Mutational analysis of a minibinder against an SMP-LTD domain

The surface covered by the binder was a largely hydrophobic face of an SMP-LTD domain-containing protein from Pentapetalae, formed by helices, strands and the loops between them. The binder, a 64-residue miniprotein, laid its first helix across this face and paired its third strand with an exposed strand of the target. All structures and binding outcomes described here were computed predictions, and none was measured experimentally.

Target sequence: MNNIHVDWLNKFLEHMWPYLDKAICKTTKNIAKPIIAEQIPKYKIESVEFEALTLGSLPPTFYGMKVYVTDEKELIMEPALKWAGNPNVTVAVKAYGLKATVQVVDLQVFASP

Starting binder sequence: GPEEAMRRILRAVARSIRKEVVEAFAENFGDYEVLEVDEDDDEVVVRVKVRDGPVVVLRLRSSQ

Here is the predicted structure of the unmutated complex.
Amino acid sequence: MNNIHVDWLNKFLEHMWPYLDKAICKTTKNIAKPIIAEQIPKYKIESVEFEALTLGSLPPTFYGMKVYVTDEKELIMEPALKWAGNPNVTVAVKAYGLKATVQVVDLQVFASP
Amino acid sequence: GPEEAMRRILRAVARSIRKEVVEAFAENFGDYEVLEVDEDDDEVVVRVKVRDGPVVVLRLRSSQ
């Protein structure tokens, strides 16, 4: 039971992170398009484009794990996960012949038992 | 408004990070099989069957 080490998990996650970053960004773009489209009729926006969309080089880190067994013989594992990464999300908005760039700051993700 | 739309997008990113991390974690256990993946804005739960062992529930919850 105690053979799972958070350091090993963090090394694995660091190795996989470039691939997870790409997958997450693809999903994010698909979700964001309809949300952005909802705004276009309200603000006379000509176009919305992602100039940069990456989650950055800093992967999430596991910093703890709660492990217990239920009466029904299920093993419950509840990792504590923190991500305070260095994302680069830059959205270019064109309206009225002008271009403005919006950048996301302070994106954090937490999970705990 | 535009501020609310941005918050919705950022929440979706956080949910996707949790989902992808938990799925990568589950897929790299040794001899096991993914039985079920459940996810929403607050948590991801992956249920796996470890060969000759218990059902393992991997739960990644959003915290306050």

In the starting model, the binder's helix ran from the target's Gln39 and Ile35, past Ile24 and Leu20, to Leu9 and Met77. Its strand formed backbone hydrogen bonds with the target's Leu75, Met77 and Ser112. Each round introduced mutations into the parent sequence, meaning the best design up to that point, and was judged against it.

Round 1. The mutation N28L raised computed binding. Asn28, late in the binder's helix, had made no consistent contact with the target, whereas leucine packed against the target's Trp8 and Phe12. A nonpolar side chain suits aromatic neighbours better than an amide does, and it probably extended the buried surface at this end of the helix. N28L entered the parent sequence.

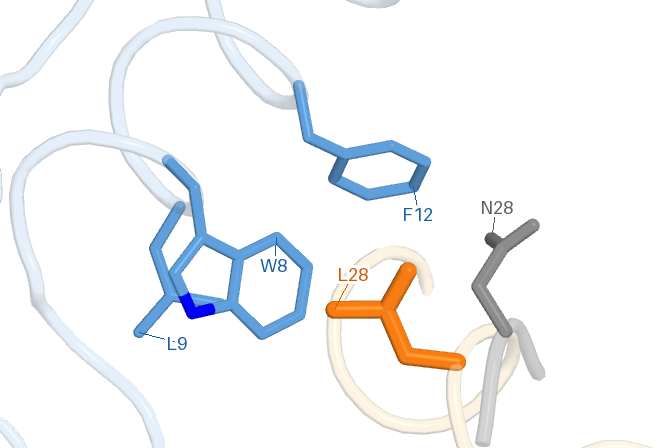
N28L beside the target's Trp8, Leu9 and Phe12, with the old side chain in gray, the new one in orange and target residues in blue. Each close-up shows one of several predicted models, with close polar atoms joined by dashes; a bond that most other predictions lack is treated as absent in the text.

Round 2. Together, the helix mutations A5E and L10I left computed binding about the same. Ala5 had rested on the target's Gln39, and Leu10 had only grazed Val104 and Leu107. The variant adopted a different pose, with Glu5 against the target's Tyr96 and Ile10 against Val93, Ala100 and Val102. Because the binder had moved, the result said little about either side chain in the original site. Neither mutation was kept.

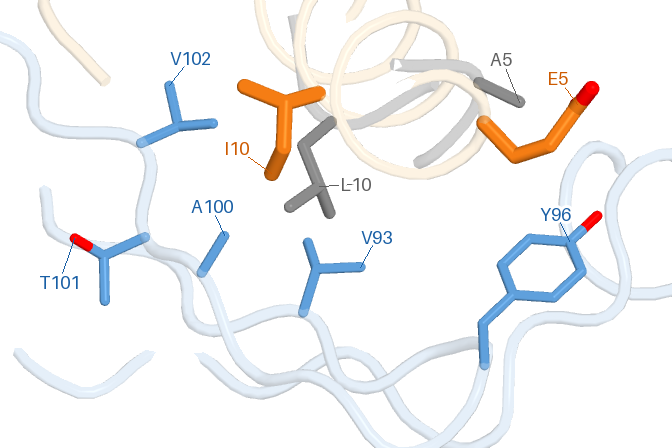
L10I and A5E near the target's Val93, Tyr96, Ala100 and Val102, with the old binder laid onto the new pose.

Round 3. V57Y, in the third strand, brought a large predicted loss. Val57 had packed on the target's Glu74 and Ile76 while its backbone bonded to Leu75 and Met77. With tyrosine there, the binder could not be placed with confidence. Valine is compact and branched at its β-carbon, which favors strand geometry, and the long aromatic side chain may have fitted this junction poorly. The parent sequence was retained.

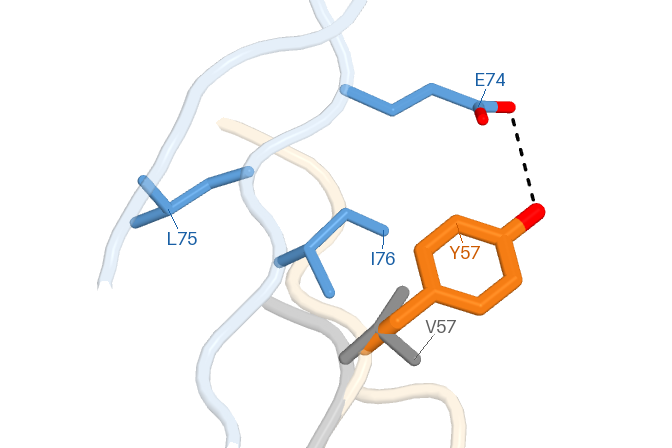
V57Y with the target's Glu74, Leu75 and Ile76.

Round 4. With P2Y and R8N, both early in the helix, computed binding fell sharply. Pro2 had made only marginal contact with the target's Gln39, while Arg8 had lain against Ile35 and formed a salt bridge with Glu38. The variant gave no reliable pose. Asparagine lacks arginine's reach and charge, which offered a plausible explanation, but the two mutations were not tested separately. Both were discarded.

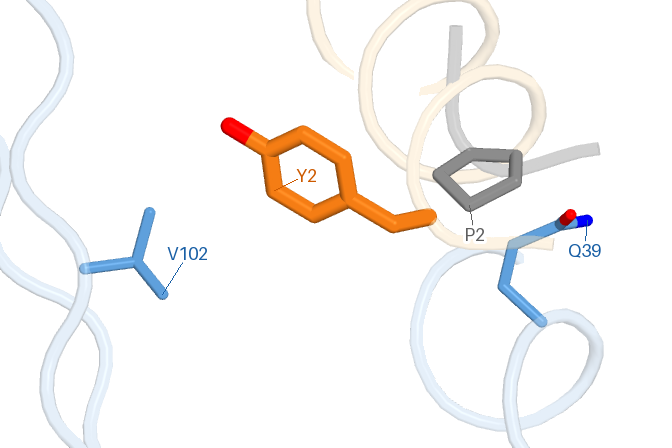
P2Y near the target's Gln39 and Val102, with the variant laid onto the earlier design's pose.

Round 5. R59S lowered computed binding. In the third strand, Arg59 had packed against the target's Glu78 and formed a salt bridge with it. Serine preserved the backbone hydrogen bond to the target's Met77 but lost the side-chain interactions. This suggested that a long, positively charged residue added something beyond the strand pairing itself, and Arg59 stayed.

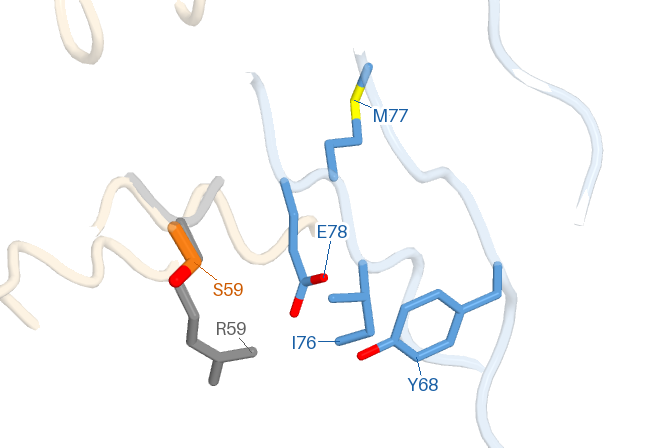
R59S with the target's Tyr68, Ile76, Met77 and Glu78.

Round 6. The pair S16L and Q64N produced a predicted gain. Midway along the helix, Ser16 had scarcely reached the target's Ile24 and Thr27, whereas leucine packed on both. The binder's Arg18 also regained a contact with the target's Val109. At the binder's C-terminus, neither Gln64 nor Asn64 touched the target consistently in this comparison. Added nonpolar packing by Leu16 was the likelier cause, although no variant isolated it. Both mutations were carried forward.

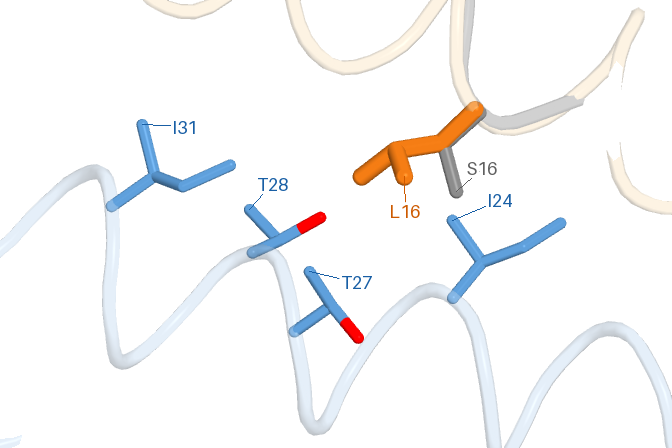
S16L with the target's Ile24, Thr27, Thr28 and Ile31.

Round 7. Computed binding dropped steeply with F25Q. From the binder's helix, Phe25 had occupied a hydrophobic pocket lined by the target's Leu9, Met65, Met77 and Pro79, and the glutamine variant had no dependable pose. An amide would fill less of this pocket and find few hydrogen-bonding partners among its side chains, which probably accounted for the loss. The mutation was rejected.

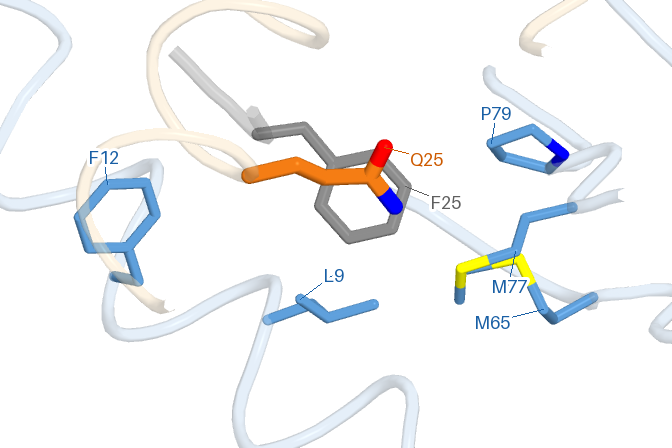
F25Q among the target's Leu9, Phe12, Met65, Met77 and Pro79, with the variant laid onto the earlier design's pose.

Round 8. V57Q caused a large predicted loss. Valine's packing on the target's Glu74 and Ile76, and its backbone bonds to Leu75 and Met77, again gave way to an uncertain pose. Glutamine and tyrosine differ chemically, but both are longer than valine, carry a polar group and lack β-branching. The shared outcome pointed to a preference for a compact, nonpolar side chain, and Val57 remained.

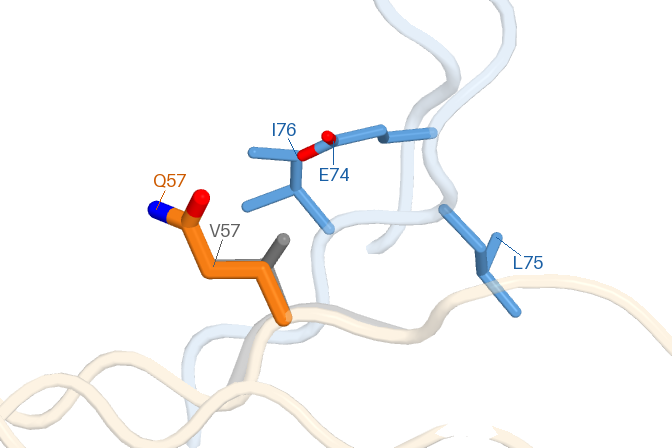
V57Q with the target's Glu74, Leu75 and Ile76.

Round 9. A5V, near the start of the helix, sent computed binding far down. Valine packed on the target's Gln39 just as alanine had, so the local contacts did not explain the result. Farther away, the binder's Leu60 lost contact with the target's Leu81, and its Ser63 lost a backbone hydrogen bond to Phe110. The seating of the binder may have changed subtly, though size alone was a doubtful cause, since glutamate had been tolerated here in the altered pose of round 2. Ala5 was kept.

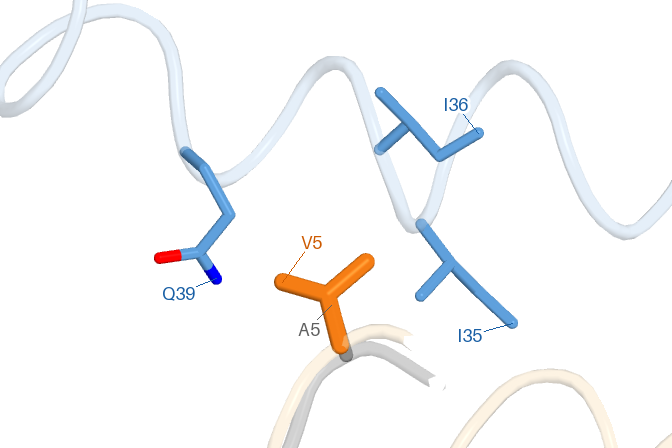
A5V with the target's Ile35, Ile36 and Gln39.

Round 10. Combining V21E in the helix with R59Y in the third strand resulted in a large predicted loss. Val21 had sat among the target's Leu13, Phe62 and Leu81, and Arg59 had paired with Glu78. No trustworthy pose emerged for the variant. Burying a carboxylate among hydrophobic residues is costly, and tyrosine cannot form a salt bridge, so either mutation or both could have been responsible. Neither was adopted.

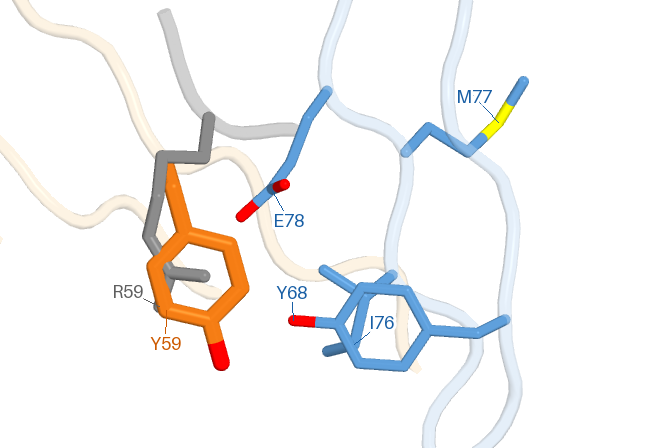
R59Y with the target's Tyr68, Ile76, Met77 and Glu78, with the variant laid onto the earlier design's pose.

Round 11. Computed binding went down with V56L. Val56, in the third strand, had packed on the target's Leu75 and Met77, but leucine touched only Leu75 and the pose shifted. The binder's Phe25 also lost contact with the target's Pro79, and the backbone bond from Ser63 to the target's Phe110 disappeared. As both side chains are hydrophobic, the difference probably lay in shape. The parent sequence kept valine.

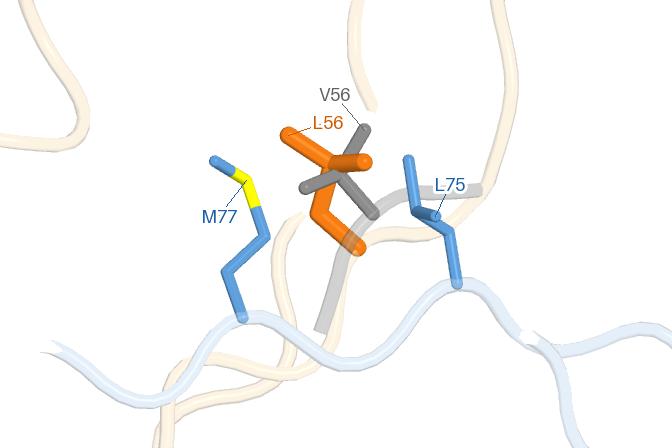
V56L with the target's Leu75 and Met77.

Round 12. F25Y gave a predicted loss. Tyrosine still packed on the target's Leu9, Met65 and Met77, but no longer on Pro79. The loss was smaller than with glutamine, consistent with a pocket that accommodated an aromatic ring but disfavored polar groups, even an added hydroxyl. The mutation was set aside.

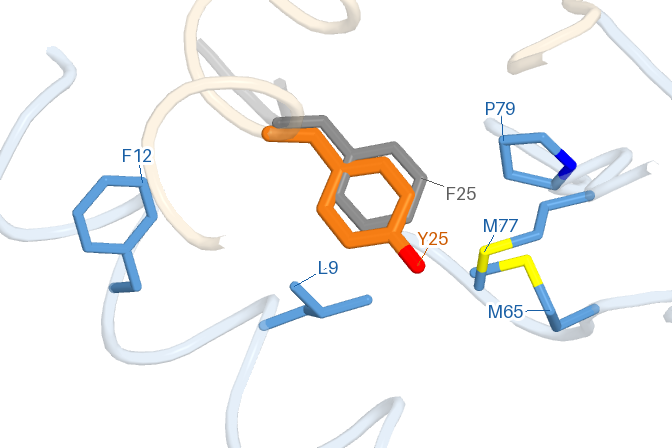
F25Y among the target's Leu9, Phe12, Met65, Met77 and Pro79.

Round 13. R61S, late in the third strand, reduced computed binding. Arg61 had formed a salt bridge with the target's Glu78 and a backbone hydrogen bond with Ser112, whereas serine held no lasting contact. The binder's Ile17, Phe25 and Ser63 also lost their respective contacts with the target's Val109, Pro79 and Phe110. The arginine therefore seemed to steady more than its immediate surroundings, and it was retained.

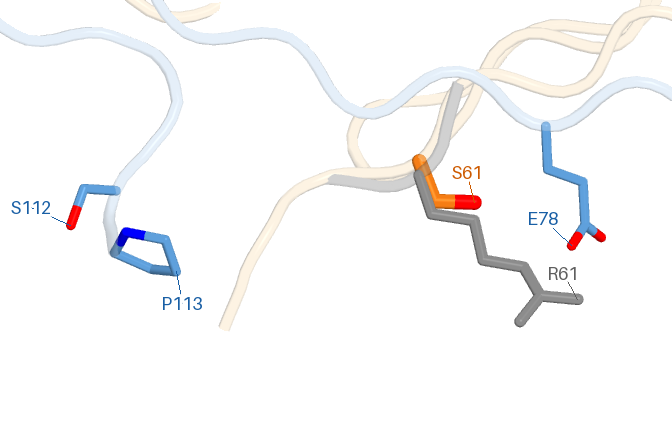
R61S with the target's Glu78, Ser112 and Pro113.

Round 14. The helix mutation L10K yielded a large predicted gain. Leu10 had packed on the target's Leu107. Lysine preserved that contact, added packing on Val104 and formed a hydrogen bond to the backbone of Val105. Its methylene chain could lie along the nonpolar side chains of this loop while its amino group reached a backbone carbonyl, a dual role open to neither leucine nor isoleucine and a likely source of the gain. L10K joined the parent sequence.

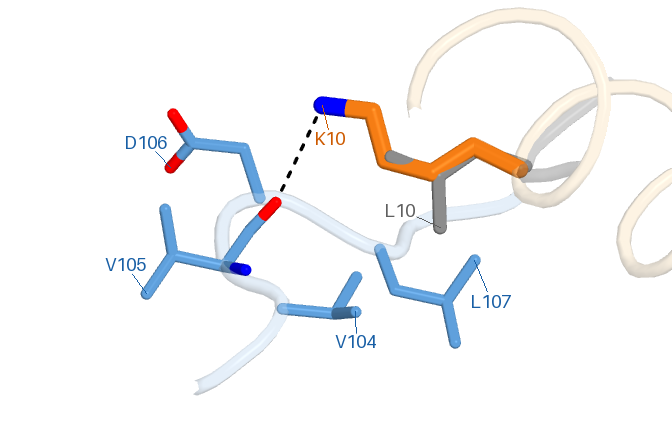
L10K with the target's Val104, Val105, Asp106 and Leu107.

Round 15. D52G made no appreciable difference to computed binding. Neither aspartate nor glycine in this binder loop made a persistent contact with the target, which fitted the neutral outcome. Elsewhere, the binder's Leu16 gained a contact with the target's Ile31, without evident benefit. The parent sequence was left unchanged.

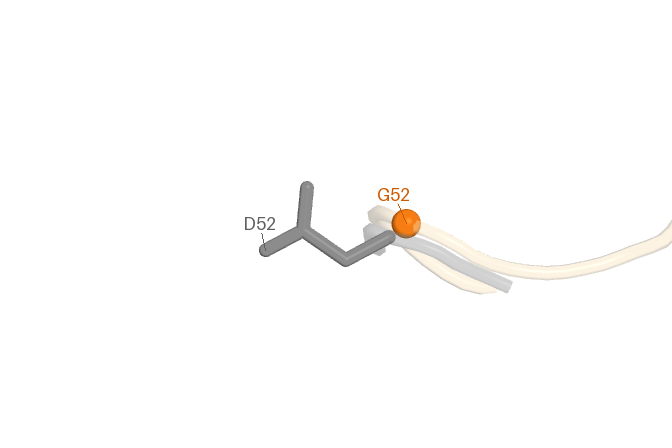
D52G, with no target residue close enough to be drawn.

Round 16. E27S in the helix and V34K in the first strand together led to a steep fall in computed binding. Neither original residue had touched the target consistently, yet the variant could not be positioned confidently. Interface contacts did not account for this. A disturbance of the binder's own fold was possible, but it could not be assigned to either mutation. Both were dropped.

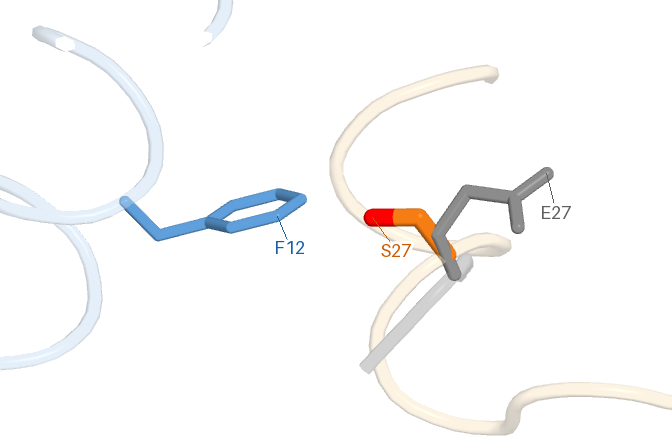
E27S near the target's Phe12, with the variant laid onto the earlier design's pose.

The best design was the one obtained in round 14, carrying L10K, S16L, N28L and Q64N. Its computed binding was far above that of the starting binder, and its interface was modelled with confidence. In this model, the binder's Asn64 also packed on the target's Phe110.

Final binder sequence: GPEEAMRRIKRAVARLIRKEVVEAFAELFGDYEVLEVDEDDDEVVVRVKVRDGPVVVLRLRSSN

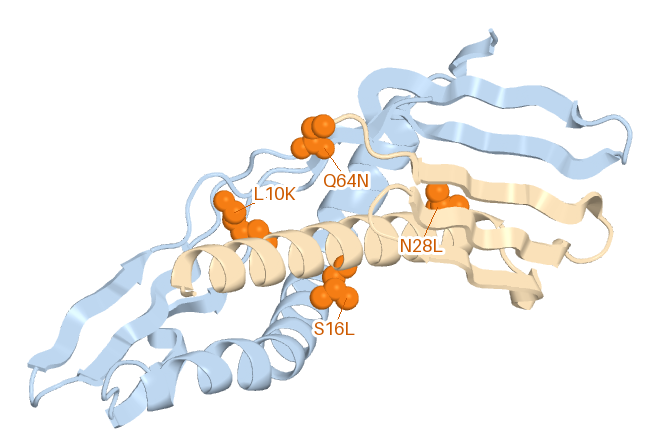
The whole final complex, with the target in pale blue, the binder in pale orange and the side chains that differ from the start as orange spheres.

Overall, the predictions favored a binder with a hydrophobic helix face. Phe25 suited the pocket around the target's Met65 and Met77, and Leu28 added packing on Phe12. Ile9, Ile17 and Val21 covered further nonpolar surface, as did Leu16 against the target's Ile24 and Thr27, although none of these was tested alone. At position 10, the preferred residue was lysine, able both to pack on the target's loop and to bond to its backbone. Along the paired strand, the predictions favored compact valines at 56 and 57, and arginines at 59 and 61 facing the target's Glu78. They argued against polar groups at position 25, longer side chains at 56 or 57, valine at 5 and removal of either strand arginine. They also cautioned against assuming that residues outside the interface could be changed freely.